# Mutating a minibinder against phage tail protein X

The surface this binder covers on phage tail protein X, from Pseudoalteromonas, is mostly helical. It pairs exposed methionine and tyrosine side chains with charged residues and accessible backbone groups.

Target sequence: MNSTVSRDGERWDQLAVRTLGRSDMDTVNSIIAANPQLLPSTRYATTLIAGLKINLPSIQQIPQQTVGTAPWRR

Starting binder, 94 residues: SISPEDVERADEIADEAKERLNGASSAEEKKRVLRKVMRDLRRILRKNPNPVHEEILKKLEEDPEGVSGPDADGFLNQLGVLFLILAEEIKAAA

The binder's helix 4 makes most of the contacts, reaching target Trp12, Asp13, Met25, Tyr44 and Thr46. Helix 1 helps cover Met25, and helix 3 helps cover Tyr44.

Every structure here, and every gain, loss or tie, is a computational estimate rather than a measurement. Each design is compared with its parent, the best design up to that point.

## p.Glu19Lys, p.Phe75Val and p.Asn77Phe

Together, these mutations produce much weaker predicted binding. In the parent, binder Glu19 only grazes the target, Phe75 rests against target Arg11 and Thr46, and Asn77 hydrogen-bonds to the backbone of target Ser23. The mutant has no reliable placement, and the loss cannot be assigned to any one change.

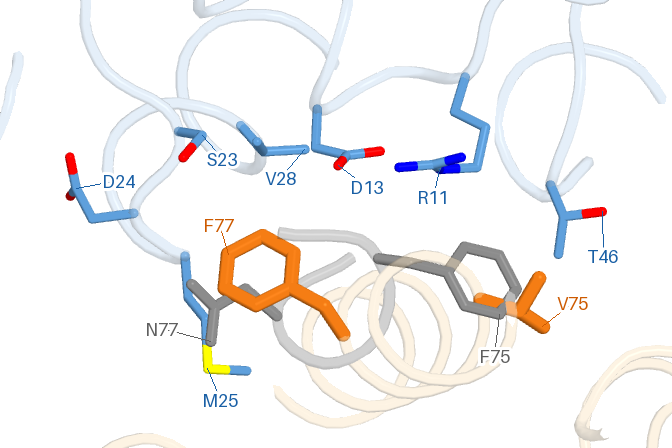
The sites of p.Phe75Val and p.Asn77Phe, with old side chains in gray, new ones in orange and target residues, including Arg11, Ser23 and Thr46, in blue. Each close-up shows one of several predicted models, with close polar atoms joined by dashes; the description keeps to bonds found in a majority of the models.

## p.Glu89Ala

The modelled interface after p.Glu89Ala is plausibly less stable. Binder Glu89, on helix 4, hydrogen-bonds to target Tyr44, which alanine's methyl group cannot do. That may explain the loss, though the mutant's position on the target is uncertain.

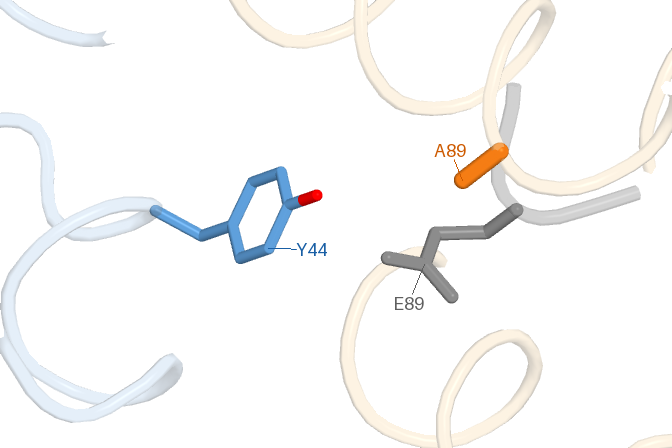
The site of p.Glu89Ala beside target Tyr44.

## p.Asn77Ile

Carrying p.Asn77Ile, the binder is predicted to interact more weakly than the parent. Binder Asn77 lies against target Asp24 and Met25 while bonding to the Ser23 backbone. No dependable complex emerges, but isoleucine has no side-chain donor, so the missing hydrogen bond is a likely cause.

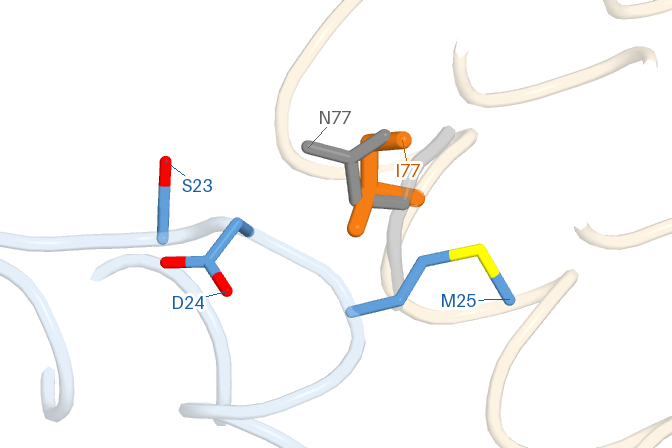
The site of p.Asn77Ile with target Ser23, Asp24 and Met25.

## p.Glu89Met

What p.Glu89Met produces is far weaker predicted binding. Methionine has roughly glutamate's reach but lacks its carboxylate, so length alone apparently cannot replace the bond to target Tyr44. Without a trustworthy pose, it is unclear why it fares worse than alanine.

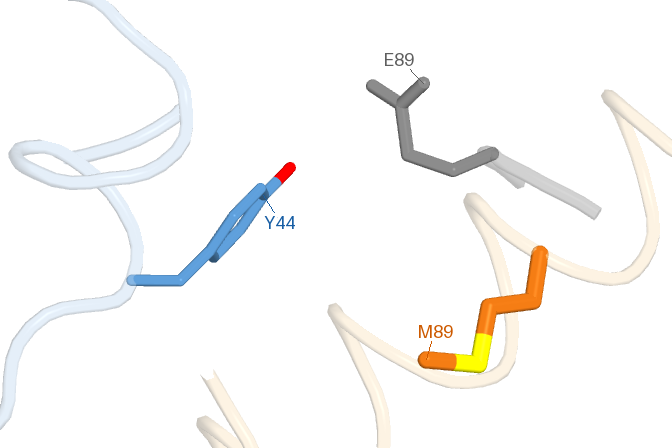
The site of p.Glu89Met next to target Tyr44.

## p.Val52Ala, p.Asn77Trp and p.Leu82Ser

After these mutations, the computed interface is plausibly much less stable, with no settled arrangement. Binder Val52 and Leu82 both contact target Tyr44 in the parent, and both shrink, while a bulky indole replaces Asn77 beside target Ser23. Any of these could contribute.

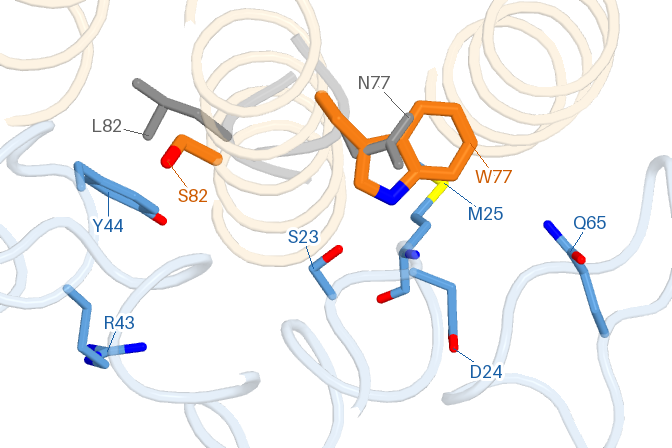
The sites of p.Asn77Trp and p.Leu82Ser, with target residues including Ser23, Met25 and Tyr44.

## p.Ala10Ile, p.Gly66Lys and p.Ile85Met

With these mutations, the binder forms a stronger predicted interaction than the parent. Binder positions 10 and 66 make no consistent target contact before or after. On helix 4, Ile85 touches target Tyr44; Met85 keeps that contact, adds a backbone hydrogen bond to it and reaches target Ile32. Some contacts lapse, including binder Lys18 against target Met25 and binder Val52 against Tyr44.

A longer, flexible side chain may suit this hydrophobic patch, but its effect is not isolated. All three mutations carry forward into the new parent.

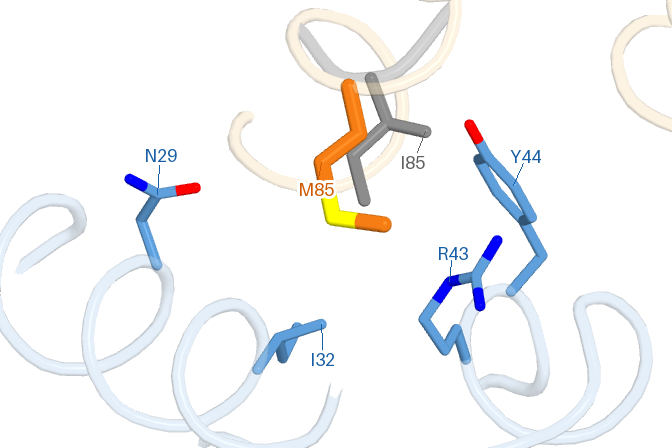
The site of p.Ile85Met with target Asn29, Ile32, Arg43 and Tyr44.

## p.Leu82Ile

Predicted binding is far weaker with p.Leu82Ile. Binder Leu82 sits against target Tyr44, and the mutant cannot be placed with confidence. Isoleucine is the same size but branches closer to the backbone, which may crowd this part of helix 4.

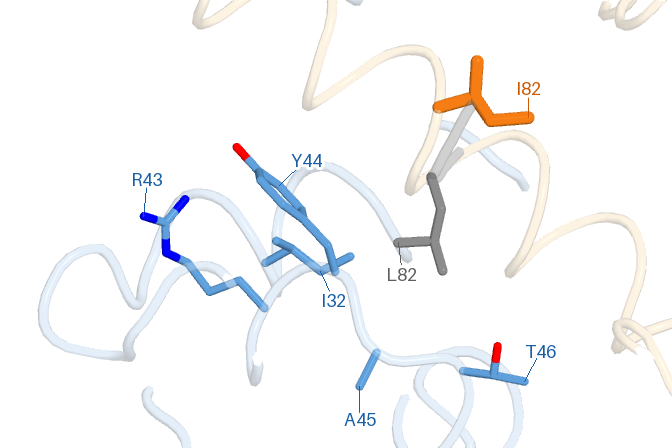
The site of p.Leu82Ile with target residues including Arg43, Tyr44 and Ala45.

## p.Leu21Ile

The modelled interface after p.Leu21Ile is plausibly about as stable as before. Either side chain on helix 1 lies against target Met25, and binder Leu84 also picks up contact with that methionine. The change in branching seems tolerated, but the parent keeps Leu21.

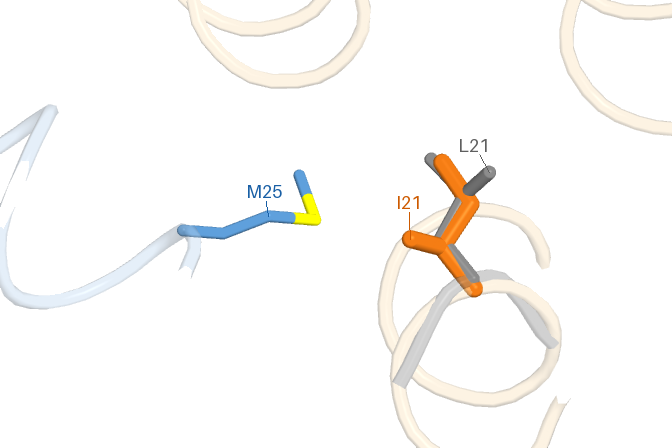
The site of p.Leu21Ile beside target Met25.

## p.Val81Arg

Carrying p.Val81Arg, the binder is expected to hold the target much more weakly than the parent does. Binder Val81 nestles among target Met25, Val28 and Asn29. The mutant yields no convincing pose, probably because a long, charged side chain suits this compact, largely nonpolar site poorly.

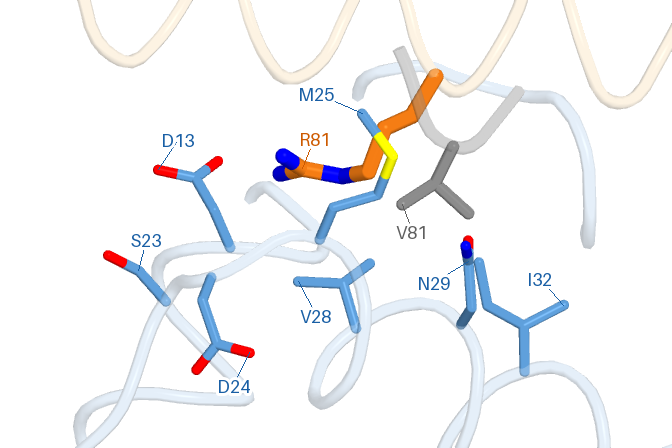
The site of p.Val81Arg with target residues including Met25, Val28 and Asn29.

## p.Lys18Leu

The mutation p.Lys18Leu produces much weaker computed binding. Binder Lys18, on helix 1, forms a salt bridge with target Asp26. Neutral leucine cannot pair with that carboxylate, a plausible reason why the complex is no longer well defined.

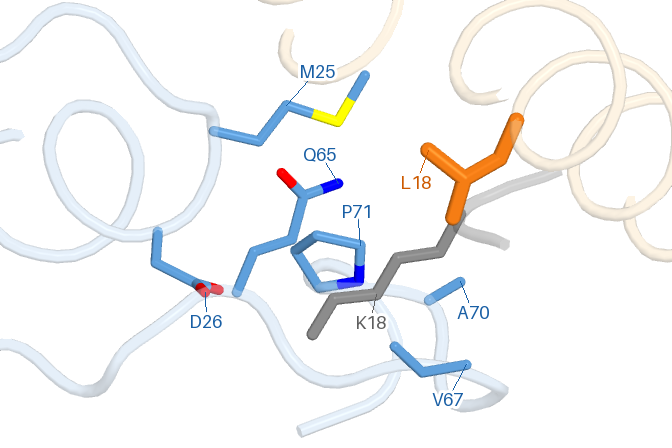
The site of p.Lys18Leu with target residues including Met25 and Asp26.

## p.Asp63Asn

After p.Asp63Asn, the predicted interface is plausibly far less stable, and the docking is uncertain. Binder Asp63, on helix 3, only brushes target Thr46 in this parent, so the contacts do not explain such a large loss. Asparagine has nearly the same shape, which suggests the charge matters.

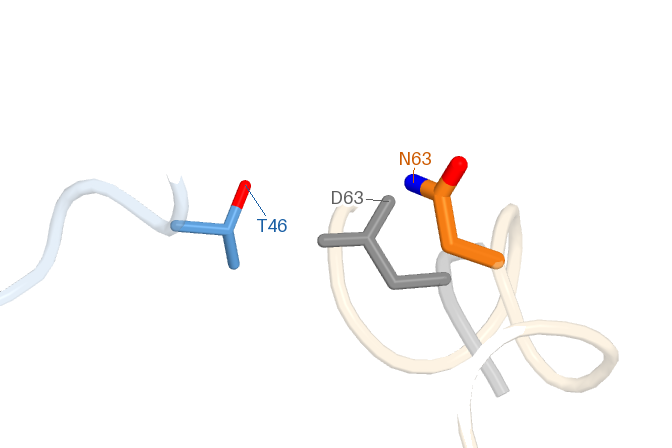
The p.Asp63Asn variant laid onto the parent's pose, with target Thr46.

## p.Gly80Lys

With p.Gly80Lys, the modelled interaction is much weaker than the parent's. Binder Gly80, on helix 4, makes only glancing contact with target Met25. There may be no room for a long, charged side chain, although no reliable pose is available to check.

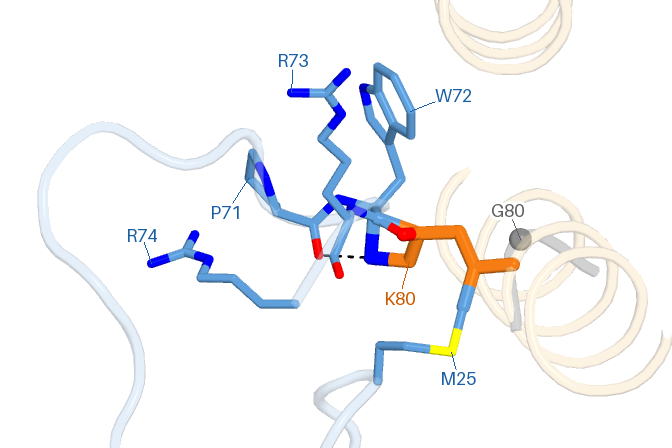
The site of p.Gly80Lys with target Met25 and Pro71 through Arg74.

## p.Phe75Met

What p.Phe75Met produces is weaker predicted binding. Binder Met75 still touches target Arg11 but loses phenylalanine's contact with Thr46 and its backbone hydrogen bond to Asp13. Binder Asp71 gains a salt bridge with Arg11, apparently too little to compensate. The rigid ring probably spans this site better.

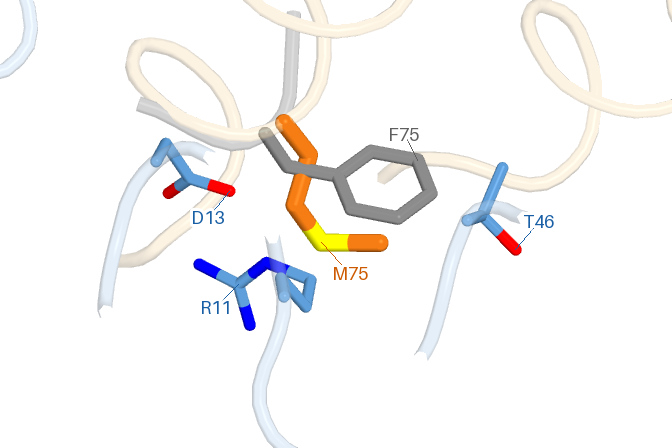
The site of p.Phe75Met with target Arg11, Asp13 and Thr46.

## p.Leu21Val

The computed interface after p.Leu21Val is plausibly much less stable. Binder Val21 still touches target Met25, so the contacts alone do not account for it. Since isoleucine is tolerated, the likelier problem is valine's smaller volume rather than its branching.

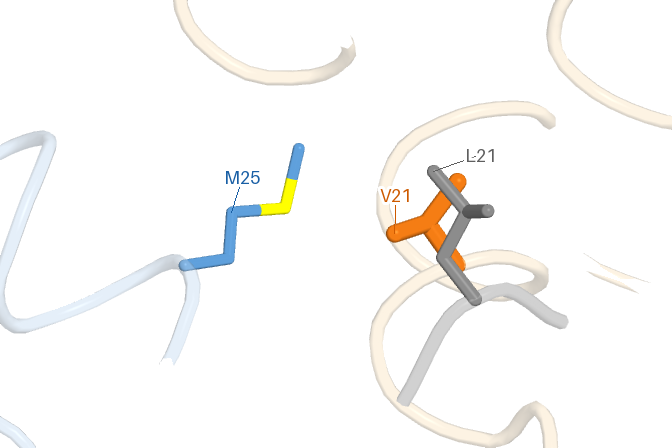
The site of p.Leu21Val next to target Met25.

## p.Asn22Arg, p.Asp63Asn and p.Asn77Leu

Carrying these mutations, the binder has a far weaker predicted interaction than the parent, and no clear pose. Binder Asn22 and Asp63 only skim target Met25 and Thr46, respectively, while Leu77 cannot supply asparagine's bond to target Ser23. Because p.Asp63Asn causes a large loss alone, little can be concluded about the other two.

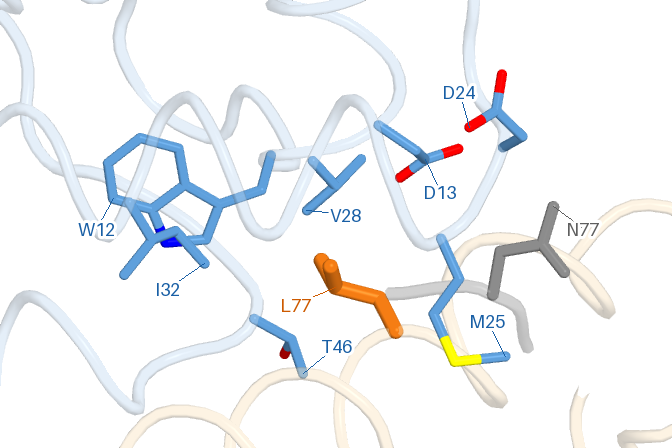
The site of p.Asn77Leu with target residues including Asp24, Met25 and Val28.

## p.Leu82Asn

Tighter predicted binding follows p.Leu82Asn. Binder Asn82 contacts target Tyr44, as leucine does, and the gains appear elsewhere. Binder Lys59 now hydrogen-bonds to target Thr46 and the Tyr44 backbone, and binder Asp71 to target Gln14, while binder Gln78 stops packing against Thr46.

A polar side chain that, unlike isoleucine, leaves the beta carbon unbranched may let its neighbors settle more favorably. This design becomes the parent.

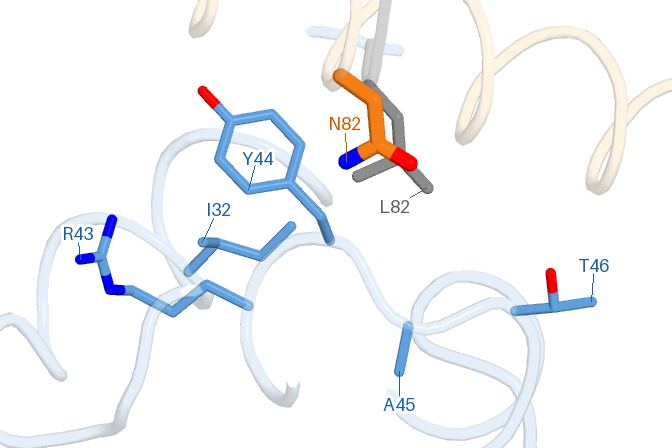
The site of p.Leu82Asn with target residues including Tyr44, Ala45 and Thr46.

## p.Asn82Gln

The modelled interface after p.Asn82Gln is plausibly more stable. Binder Gln82 stays against target Tyr44 and adds hydrogen bonds to the backbone of target Arg43 and Ala45, probably because its extra methylene brings the amide within reach. Binder Gln78 gives up a bond to the Ala45 backbone, and binder Glu89 loses its hold on Tyr44, so that contact is evidently dispensable in this setting. The mutation is kept.

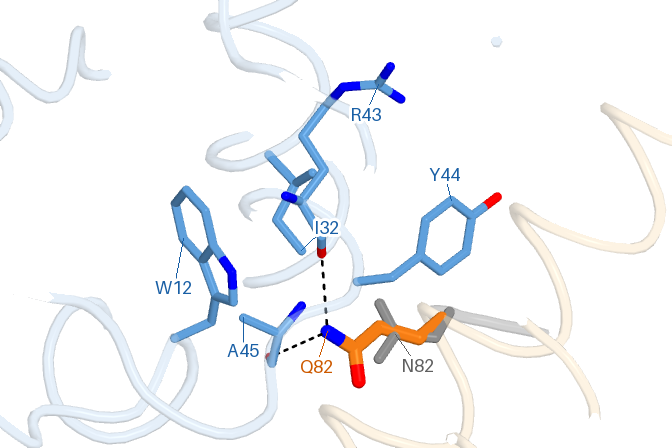
The site of p.Asn82Gln with target residues including Arg43, Tyr44 and Ala45.

## The resulting binder and what the target favors

The best design carries p.Ala10Ile, p.Gly66Lys, p.Leu82Gln and p.Ile85Met. It is predicted to bind far better than the starting design, with a confidently modelled interface.

Its sequence: SISPEDVERIDEIADEAKERLNGASSAEEKKRVLRKVMRDLRRILRKNPNPVHEEILKKLEEDPEKVSGPDADGFLNQLGVQFLMLAEEIKAAA

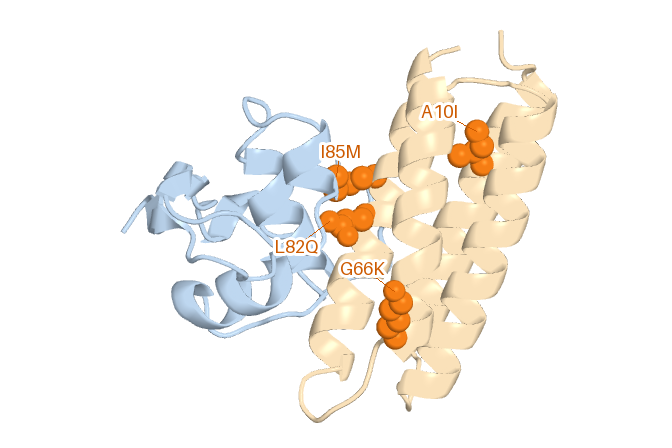
The whole final complex, with the target in pale blue, the binder in pale orange and side chains that differ from the start as orange spheres.

Around target Met25, the predictions favor a compact hydrophobic residue at binder position 81, leucine or isoleucine at 21, and glycine over lysine at 80. Polar partners flank this patch: binder Lys18 for target Asp26, and binder Asn77 for the target Ser23 backbone. Toward target Arg11 and Thr46, they favor binder Phe75 and Asp63. Binder Gln78 bonds to the target backbone there, though it is never mutated.

Around target Tyr44, they favor packing combined with hydrogen bonds to the exposed backbone. Glutamine at binder position 82 offers both. Met85 also reaches target Ile32, although it is only tested alongside other mutations.

The predictions argue against long cationic side chains at binder positions 80 and 81, hydrophobic replacements for Lys18 or Asn77, and removing the charge at 63. Replacing Glu89 with alanine or methionine is unfavorable in the starting design. Even conservative-looking swaps need care: valine at 21 and isoleucine at 82 both bring large predicted losses.